# A nanobody against fibroblast growth factor 1

The target is fibroblast growth factor 1 isoform X1 from Anabrus simplex.

Target sequence: MSTRSCVTVFVLLLSRLCIDRFEFTSGEWPQPVREGNPHFNRRLQLVSETGYYLTILPNGHVKGADEDSDPYTILDVLAAGVGKVKLRGVETGLYLAMDDRGILYGSDDHQDGSTVFIERPFAQYNTYESKEHRGWFVAIRKNGTAKPGPHTKLSQKSTKFLPVRGD

Starting nanobody, numbered sequentially: EVQLVESGGGLVQAGGSLRLSCAASGFTSSKYIRTWYRQAPGKEREWVAAIQSKGTAFYADSVKGRFTISRDNSKNTVYLQMNSLKPEDTAVYYCNVRLLGSRDGPPDYWGQGTQVTVSS

The two are predicted to dock like this:
């Protein structure tokens, strides 16, 4: 489940301001830190219209899994600017990335621009377009393999993902 | 140019142990994933254990608790300690490196494989 990010409800009453509760920065903790803002994290699975859960494996491969119980399908969706996200595999700590050939992989470098995707709604689905390679989308084929970016189009089922909460 | 050489395979009785080694050369990236795979006759190659560049290790369910992946960065070598071996662990074991951070994409490189045979 989420770190404490998903709210919440267990209130963080350590903060007197309890607002979204979170810090503020007050002077007592000048650390900025955060890898992924807890208040903006969304822990979920992404199910392609082709029927597979987007999966980042420990060996760095990205594919579709056909079972919702596979722990490598659970993702944190992290803010990376307006309309932009990073997708981190919760189990592996690897970030979804797309290389210059359009191949999806798991990256251990969350500061790499190849890990930024533009998230847009498309009917009940979302699409994830590479920020560095505009026009190339995250896609899982009907056989469960990742589709290289140059072969992707917004009209295809393979590029459409239904978010499913995994808490 | 990237070369991976496995060693340490052999014949062992069920319940026994083996330690595989994979020495790597020919790459300079500090961002990588090193993975042991295995392939039994008639089956697809499957990953067994992976270690990320920061040292975090992962295991397939079938070997969890029996196998341990580790590394020695000074020798650019990863190891697979295999304990409590069973006949179903019989396979050719391959090491792999996936280099991360390449602008040309994360290429995979494979060793030639080393046979592990577990007799009952």
């Amino acid at each position: 489940m989420s770190t404490r990010s998903c709210v919440t409800v267990f209130v963080l009453l350590l903060s007197r301001l309890c607002i979204d509760r979170f810090e503020f920065t007050s002077g007592e903790w000048p650390q900025p830190v955060r890898e992924g803002n807890p208040h903006f994290n969304r822990r979920l699975q992404l199910v392609s219209e082709t029927g597979y859960y987007l999966t980042i494996l420990p060996n760095g491969h990205v594919k579709g899994a056909d079972e919702d119980s596979d722990p490598y399908t659970i993702l944190d969706v992290l803010a990376a600017g307006v309309g932009k996200v990073k997708l981190r595999g919760v189990e592996t700590g690897l970030y979804l990335a797309m290389d210059d050939r359009g191949i999806l992989y798991g990256s251990d470098d969350h500061q790499d621009g190849s890990t930024v995707f533009i998230e847009r709604p498309f009917a009940q689905y979302n699409t994830y377009e590479s920020k560095e390679h505009r026009g190339w989308f995250v896609a899982i084929r009907k056989n469960g393999t990742a589709k290289p970016g140059p072969h992707t189009k917004l009209s295809q089922k393979s590029t459409k993902f239904l978010p499913v909460r995994g808490d | 140019e990237v070369q991976l050489v496995e060693s340490g395979g052999g014949l062992v009785q069920a319940g026994g142990s083996l330690r595989l080694s994979c020495a790597a050369s020919g790459f300079t990236s500090s961002k990588y994933i090193r993975t042991w795979y295995r392939q039994a006759p008639g089956k697809e190659r499957e990953w067994v254990a992976a270690i990320q560049s920061k040292g975090t290790a992962f295991y397939a369910d079938s070997v969890k608790g029996r196998f341990t992946i580790s590394r020695d960065n000074s020798k650019n070598t990863v190891y697979l300690q295999m304990n409590s071996l069973k006949p179903e662990d019989t396979a050719v074991y391959y090491c792999n490196v996936r280099l991360l951070g390449s602008r040309d994409g994360p290429p995979d490189y494979w060793g030639q494989g080393t046979q592990v045979t577990v007799s009952s």

Structures and outcomes alike are computed rather than measured, with each change judged by its effect on the predicted interface.

## 1. R98G/G105R

R98G/G105R is a poorer predicted binder than the starting design, which stays the current lead. In CDR3, R98 lies against target H61 and hydrogen-bonds to it and to the target G60 backbone, whereas glycine keeps no steady contact. R105 brings a positive charge up against target R101, which may be repulsive. The pose shifts, and the salt bridge from binder K31 to target D109 breaks.

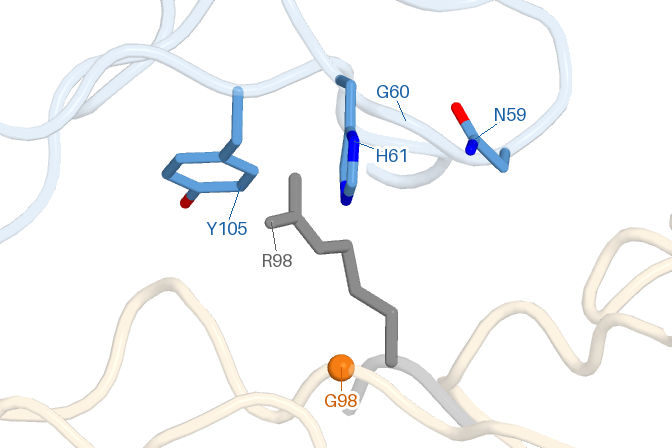
R98G near target N59, G60, H61 and Y105, with the old side chain gray, the new one orange and target residues blue. The close-ups each come from a single predicted structure, whose polar contacts are dashed; the text counts only contacts that most of the models share.

## 2. K31L/S53D/S102R/D104L

Predicted binding is much weaker with K31L/S53D/S102R/D104L, and the nanobody cannot be placed reliably. Leucine cannot form the K31 salt bridge in CDR1. In CDR2, S53D puts an acid where serine hydrogen-bonds to the acidic target D108. Either could contribute, as could the two CDR3 replacements.

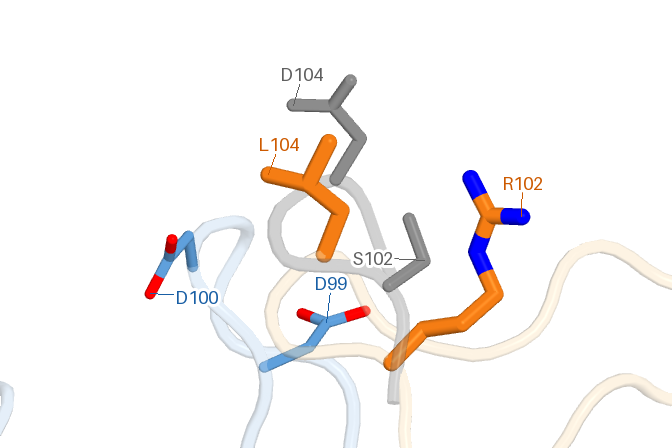
S102R and D104L with target D99 and D100.

## 3. A50I/R98K/R103K/D104L

A50I/R98K/R103K/D104L ranks lower than the current lead. K98 only grazes target N59, so keeping the charge does not preserve arginine's contacts. Binder positions 103 and 104 lose their hydrogen bonds to target D100 and R101. The larger I50 reaches target N59 as well as P58, but binder T35 and W47 lose their packing there, possibly through crowding.

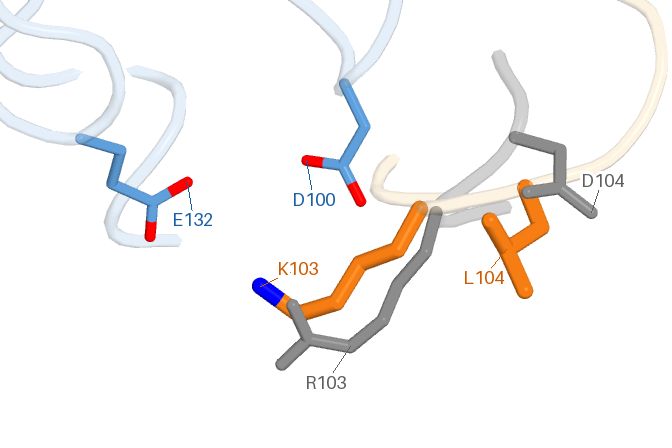
R103K and D104L with target D100 and E132.

## 4. Q52N/D104G

Q52N/D104G is expected to hurt badly. Q52 in CDR2 hydrogen-bonds to the target T92 backbone and rests on target L94, while the shorter asparagine holds neither contact here. G104 gives up the hydrogen bond to target R101, and neighboring binder R103 loses its backbone bond to target D100. The two effects cannot be separated in this variant.

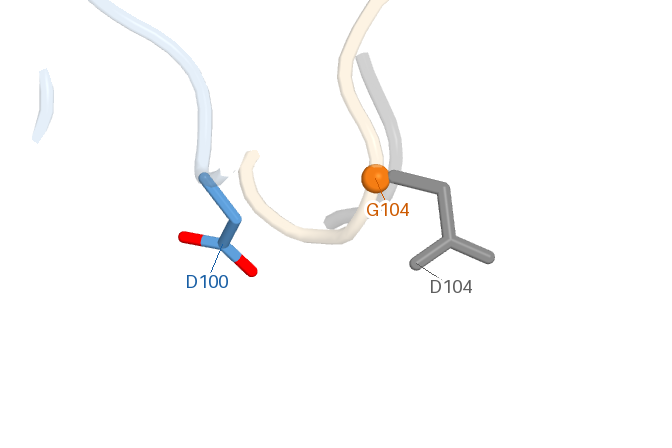
D104G beside target D100.

## 5. G105A/P107R

G105A/P107R is a better predicted binder and becomes the current lead. Where glycine only skims target D99 and R101, alanine packs against both, plausibly filling a small gap without adding charge. Binder position 107 has no steady contact before or after, though an indirect effect on CDR3 is possible. The improvement comes despite the loss of binder R103's backbone bond to target D100.

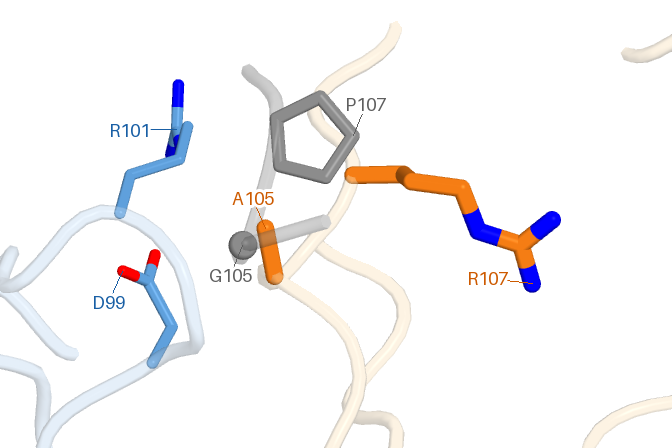
G105A and P107R with target D99 and R101.

## 6. G101A/P106R

With G101A/P106R, predicted binding is weaker. P106 sits against target D99 and Y105, but arginine in its place finds no lasting partner, and A101 makes only marginal contact. Binder R107 now reaches those two target residues, while binder R98 loses target H61. The rearranged contacts appear to be an inadequate substitute.

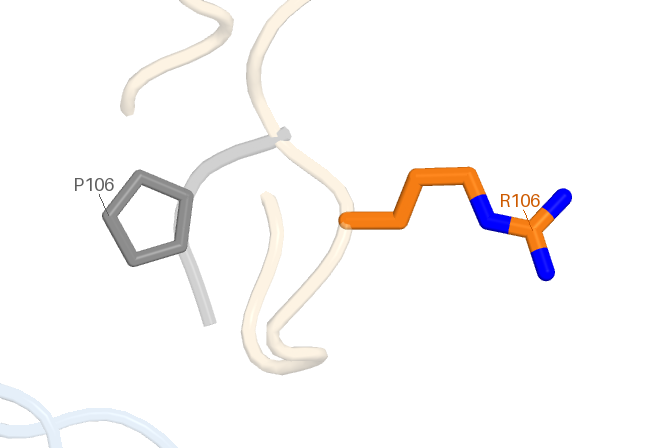
P106R, with the old binder laid onto the new pose and no target residue close enough to draw.

## 7. Q52N/F58N

Q52N/F58N ranks level with the current lead and is not kept. This time N52 retains the hydrogen bond to the target T92 backbone, which suggests that D104G, or the combination, is the trouble in variant 4. N58 in CDR2 still packs against target P58 but loses phenylalanine's contact with T92. An aromatic ring seems dispensable here.

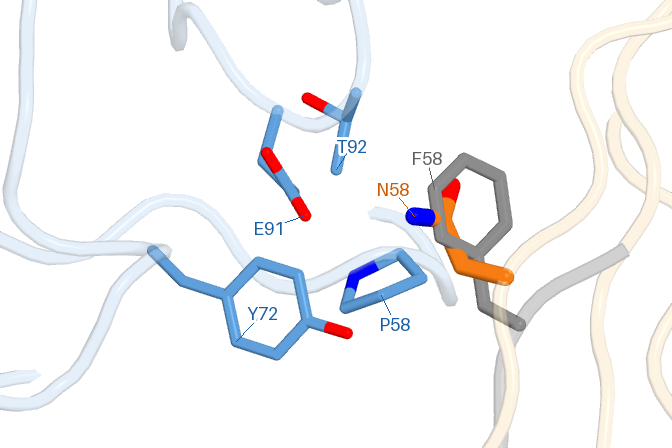
F58N with target P58, Y72, E91 and T92.

## 8. K31Y/Y32N/F58K/L100M

K31Y/Y32N/F58K/L100M is a far poorer predicted binder, with no dependable binding arrangement. It removes the K31 salt bridge and puts a charge where F58 covers target P58 and T92. Binder Y32 and L100 only brush the target in the current lead. No single cause can be assigned.

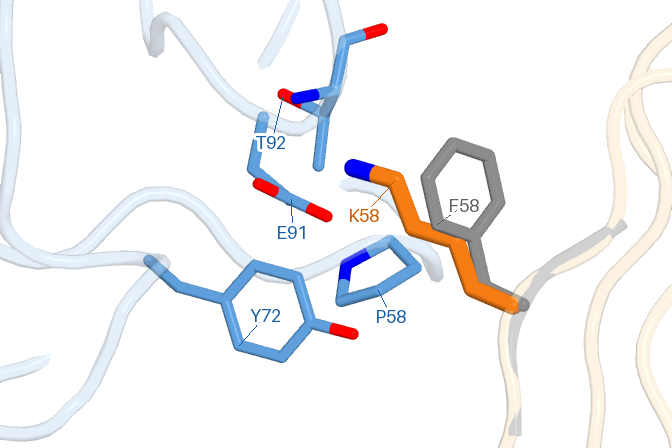
F58K, laid onto the earlier design's pose, with target P58, Y72, E91 and T92.

## 9. I33V/Y59Q/R98N/R103K

I33V/Y59Q/R98N/R103K leaves predicted binding about unchanged, and the current lead stands. Valine keeps isoleucine's packing on target N59, and Y59 has little contact to lose. N98 trades arginine's contacts for a hydrogen bond to the target N59 backbone. K103 rests on target D100 instead of pairing with target E132. A new salt bridge from binder R107 to target D99 may offset the losses.

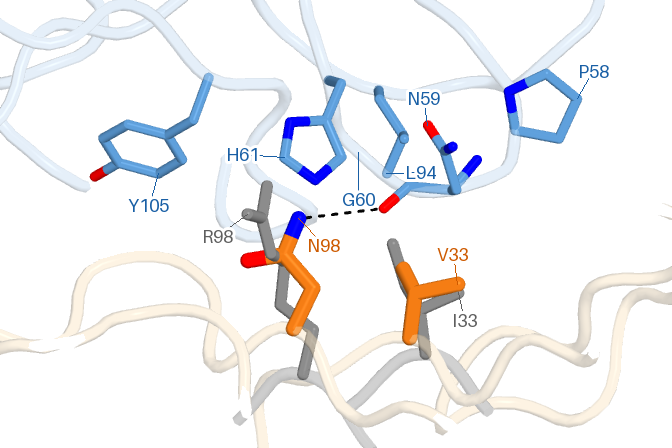
R98N and I33V with target P58, N59, G60, H61, L94 and Y105.

## 10. K31G/G101I

K31G/G101I makes no real difference to the ranking and is set aside. Glycine drops the salt bridge to target D109, and I101 stays as marginal to target Y105 as G101. The salt bridge therefore looks expendable, perhaps because surface charges are already well satisfied by water.

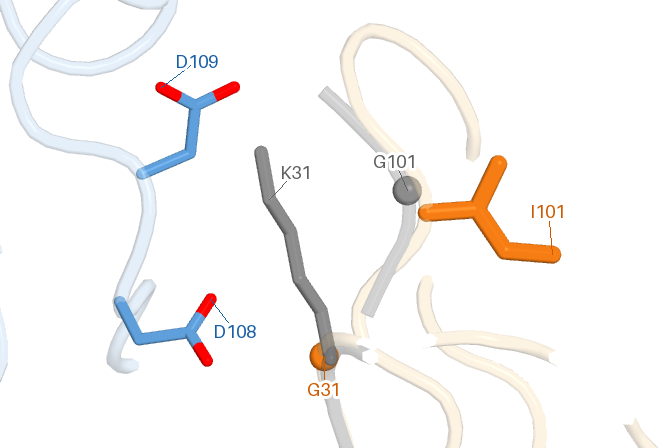
K31G and G101I with target D108 and D109.

## 11. R98L/A105G

R98L/A105G ranks far below the current lead. Leucine still packs against target H61 but cannot make arginine's hydrogen bonds, and glycine gives up alanine's packing on target D99 and R101. The pose moves, and binder P106 comes off target Y105. In this background, the combined losses may leave CDR3 too loosely held.

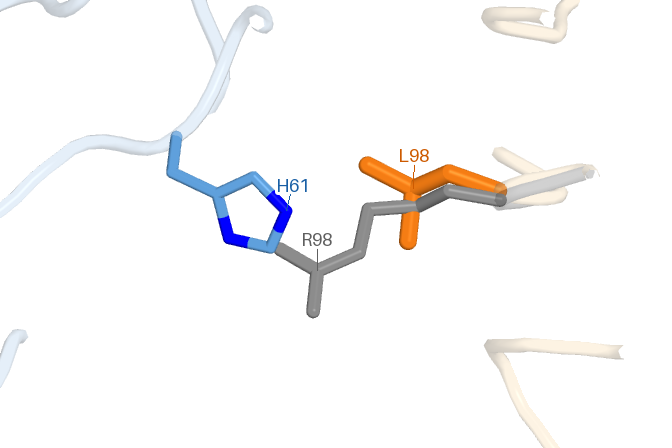
R98L beside target H61, with the old binder laid onto the new pose.

## 12. T35S/Q52N/S53K/S102H

Predicted binding falls sharply with T35S/Q52N/S53K/S102H, and no convincing pose emerges. T35S removes a methyl group from a residue packed against target N59, while S53K and S102H add bulk at the edge of the interface. Q52N is tolerated in variant 7, so suspicion falls on the others or on the combination.

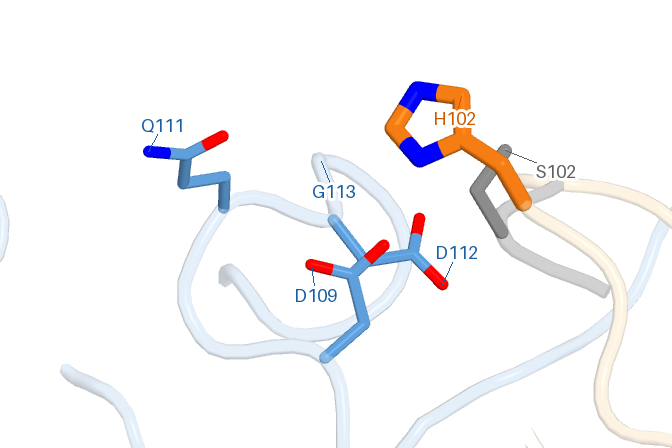
S102H with target D109, Q111, D112 and G113.

## 13. K31S/P106V

K31S/P106V is expected to help and is carried forward as the current lead. S31 exchanges the salt bridge to target D109 for a hydrogen bond to target D108. V106 keeps proline's packing on target Y105 and adds backbone-mediated hydrogen bonds with target D99 and R101. Unlike proline, valine has a backbone NH to donate, and unlike arginine it is compact and nonpolar. That may explain the gain, although neither replacement is tried alone.

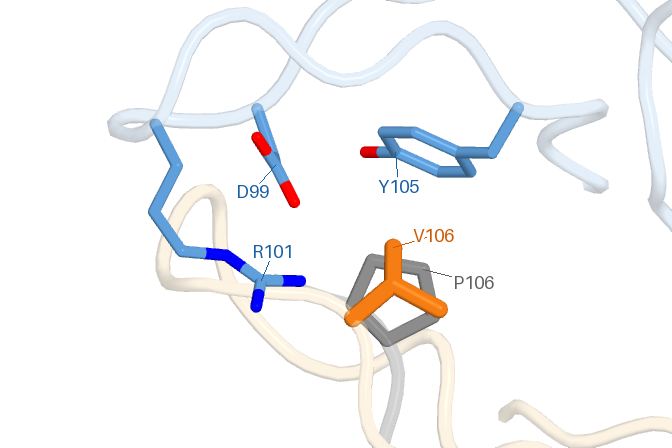
P106V with target D99, R101 and Y105.

## 14. F58Y/R98W/S102A/D104G

F58Y/R98W/S102A/D104G is a much poorer predicted binder. Y58 adds hydrogen bonds to the backbone of target E91 and T92, and W98 spreads over target G60, H61 and Y105 while losing arginine's hydrogen bonds. A102 has no steady contact, and G104 removes a charge near the like-charged target D100. These contacts do not explain so large a drop, though D104G recurs from variant 4 and might unsettle the loop.

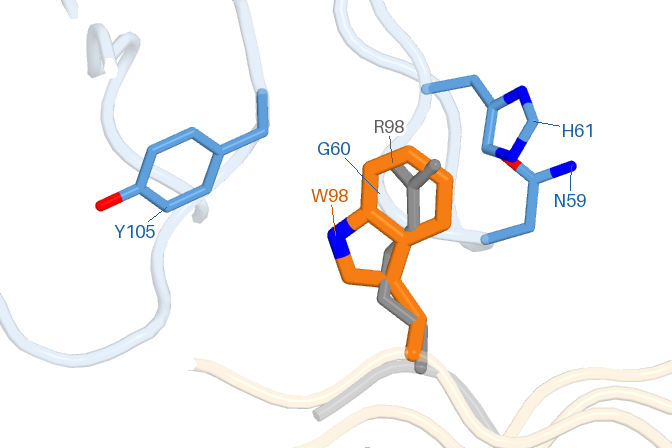
R98W with target N59, G60, H61 and Y105.

## 15. S31G/T35P/F58V/Y59K

S31G/T35P/F58V/Y59K ranks far lower, and its position on the target is uncertain. Glycine cannot make S31's side-chain bond to target D108, V58 offers less surface to target P58, and K59 replaces a peripheral tyrosine. Proline is a likely liability, since it could distort the strand holding binder position 35 against target N59.

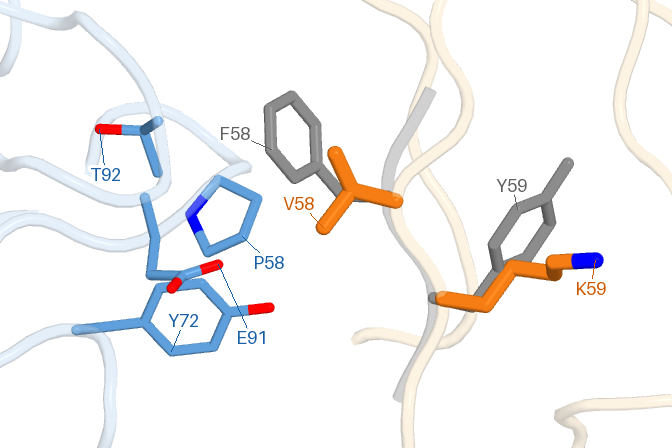
F58V and Y59K, laid onto the earlier design's pose, with target P58, Y72, E91 and T92.

## 16. Q52D/Y59Q/R98I/D104Y

For Q52D/Y59Q/R98I/D104Y, predicted binding is far weaker and no reliable complex forms. Aspartate cannot donate the side-chain hydrogen bond that an amide can offer the target T92 backbone. I98 lacks arginine's polar tip, and Y104 adds bulk near target D100. Y59Q, tolerated in variant 9, is the least likely cause.

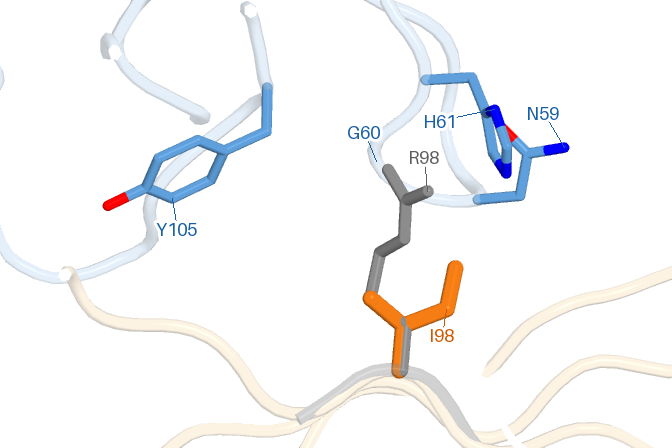
R98I, laid onto the earlier design's pose, with target N59, G60, H61 and Y105.

## 17. F58N/R98L/G101S/A105G

F58N/R98L/G101S/A105G gives stronger predicted binding and takes over as the current lead. N58 keeps contact with target P58 and hydrogen-bonds to the target E91 backbone. L98 packs on target G60 and H61, and the binder's own D108 now supplies a hydrogen bond to H61. S101 and G105 touch the target only lightly, but binder S102 gains a backbone bond to target D100.

The R98L/A105G pair ranks far lower in variant 11, so context matters. V106 and the new hydrogen bonds may now secure CDR3 without arginine or alanine.

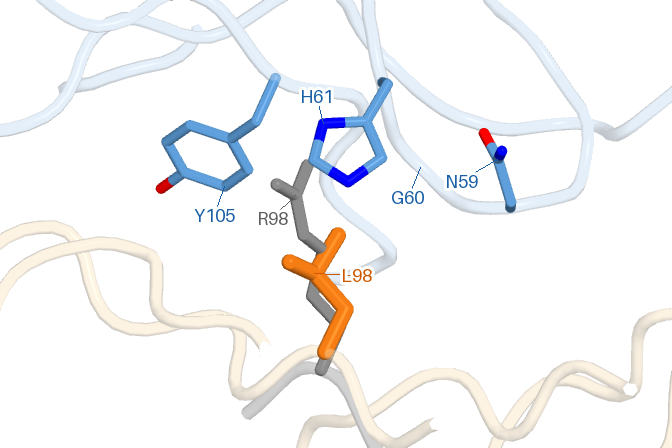
R98L with target N59, G60, H61 and Y105.

## What the predictions favor

Variant 17 is the best design overall and a far better predicted binder than the start. It carries K31S/F58N/R98L/G101S/P106V/P107R, with position 105 back to glycine.

Final sequence: EVQLVESGGGLVQAGGSLRLSCAASGFTSSSYIRTWYRQAPGKEREWVAAIQSKGTANYADSVKGRFTISRDNSKNTVYLQMNSLKPEDTAVYYCNVLLLSSRDGVRDYWGQGTQVTVSS

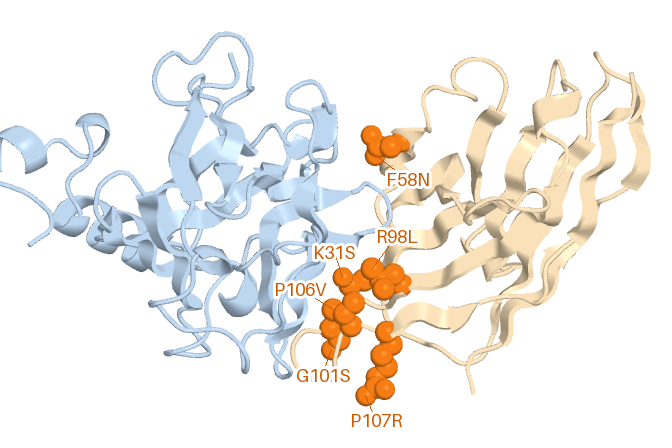
The final complex, with the target pale blue, the binder pale orange and side chains that differ from the start as orange spheres.

The predictions favor close, mostly nonpolar packing around target P58 and N59, supplied by binder I33, T35, Y37, W47 and A50, with Y37 also hydrogen-bonding to N59. Amides at binder positions 52 and 58 suit the backbone of target T92 and E91. Serines at binder positions 31 and 53 suit target D108, and a salt bridge to target D109 appears unnecessary.

In CDR3, they favor nonpolar L100 and V106 against target Y105, with backbone hydrogen bonds from S102 and V106 to target D100 and D99. Binder position 98 accepts arginine against target G60 and H61, or leucine in the final context, where binder D108 bonds to H61.

Replacements to avoid include arginine at binder positions 105 and 106 and changes to T35 or D104. Every variant containing one ranks lower, although each also carries other replacements, so these cautions remain inferences.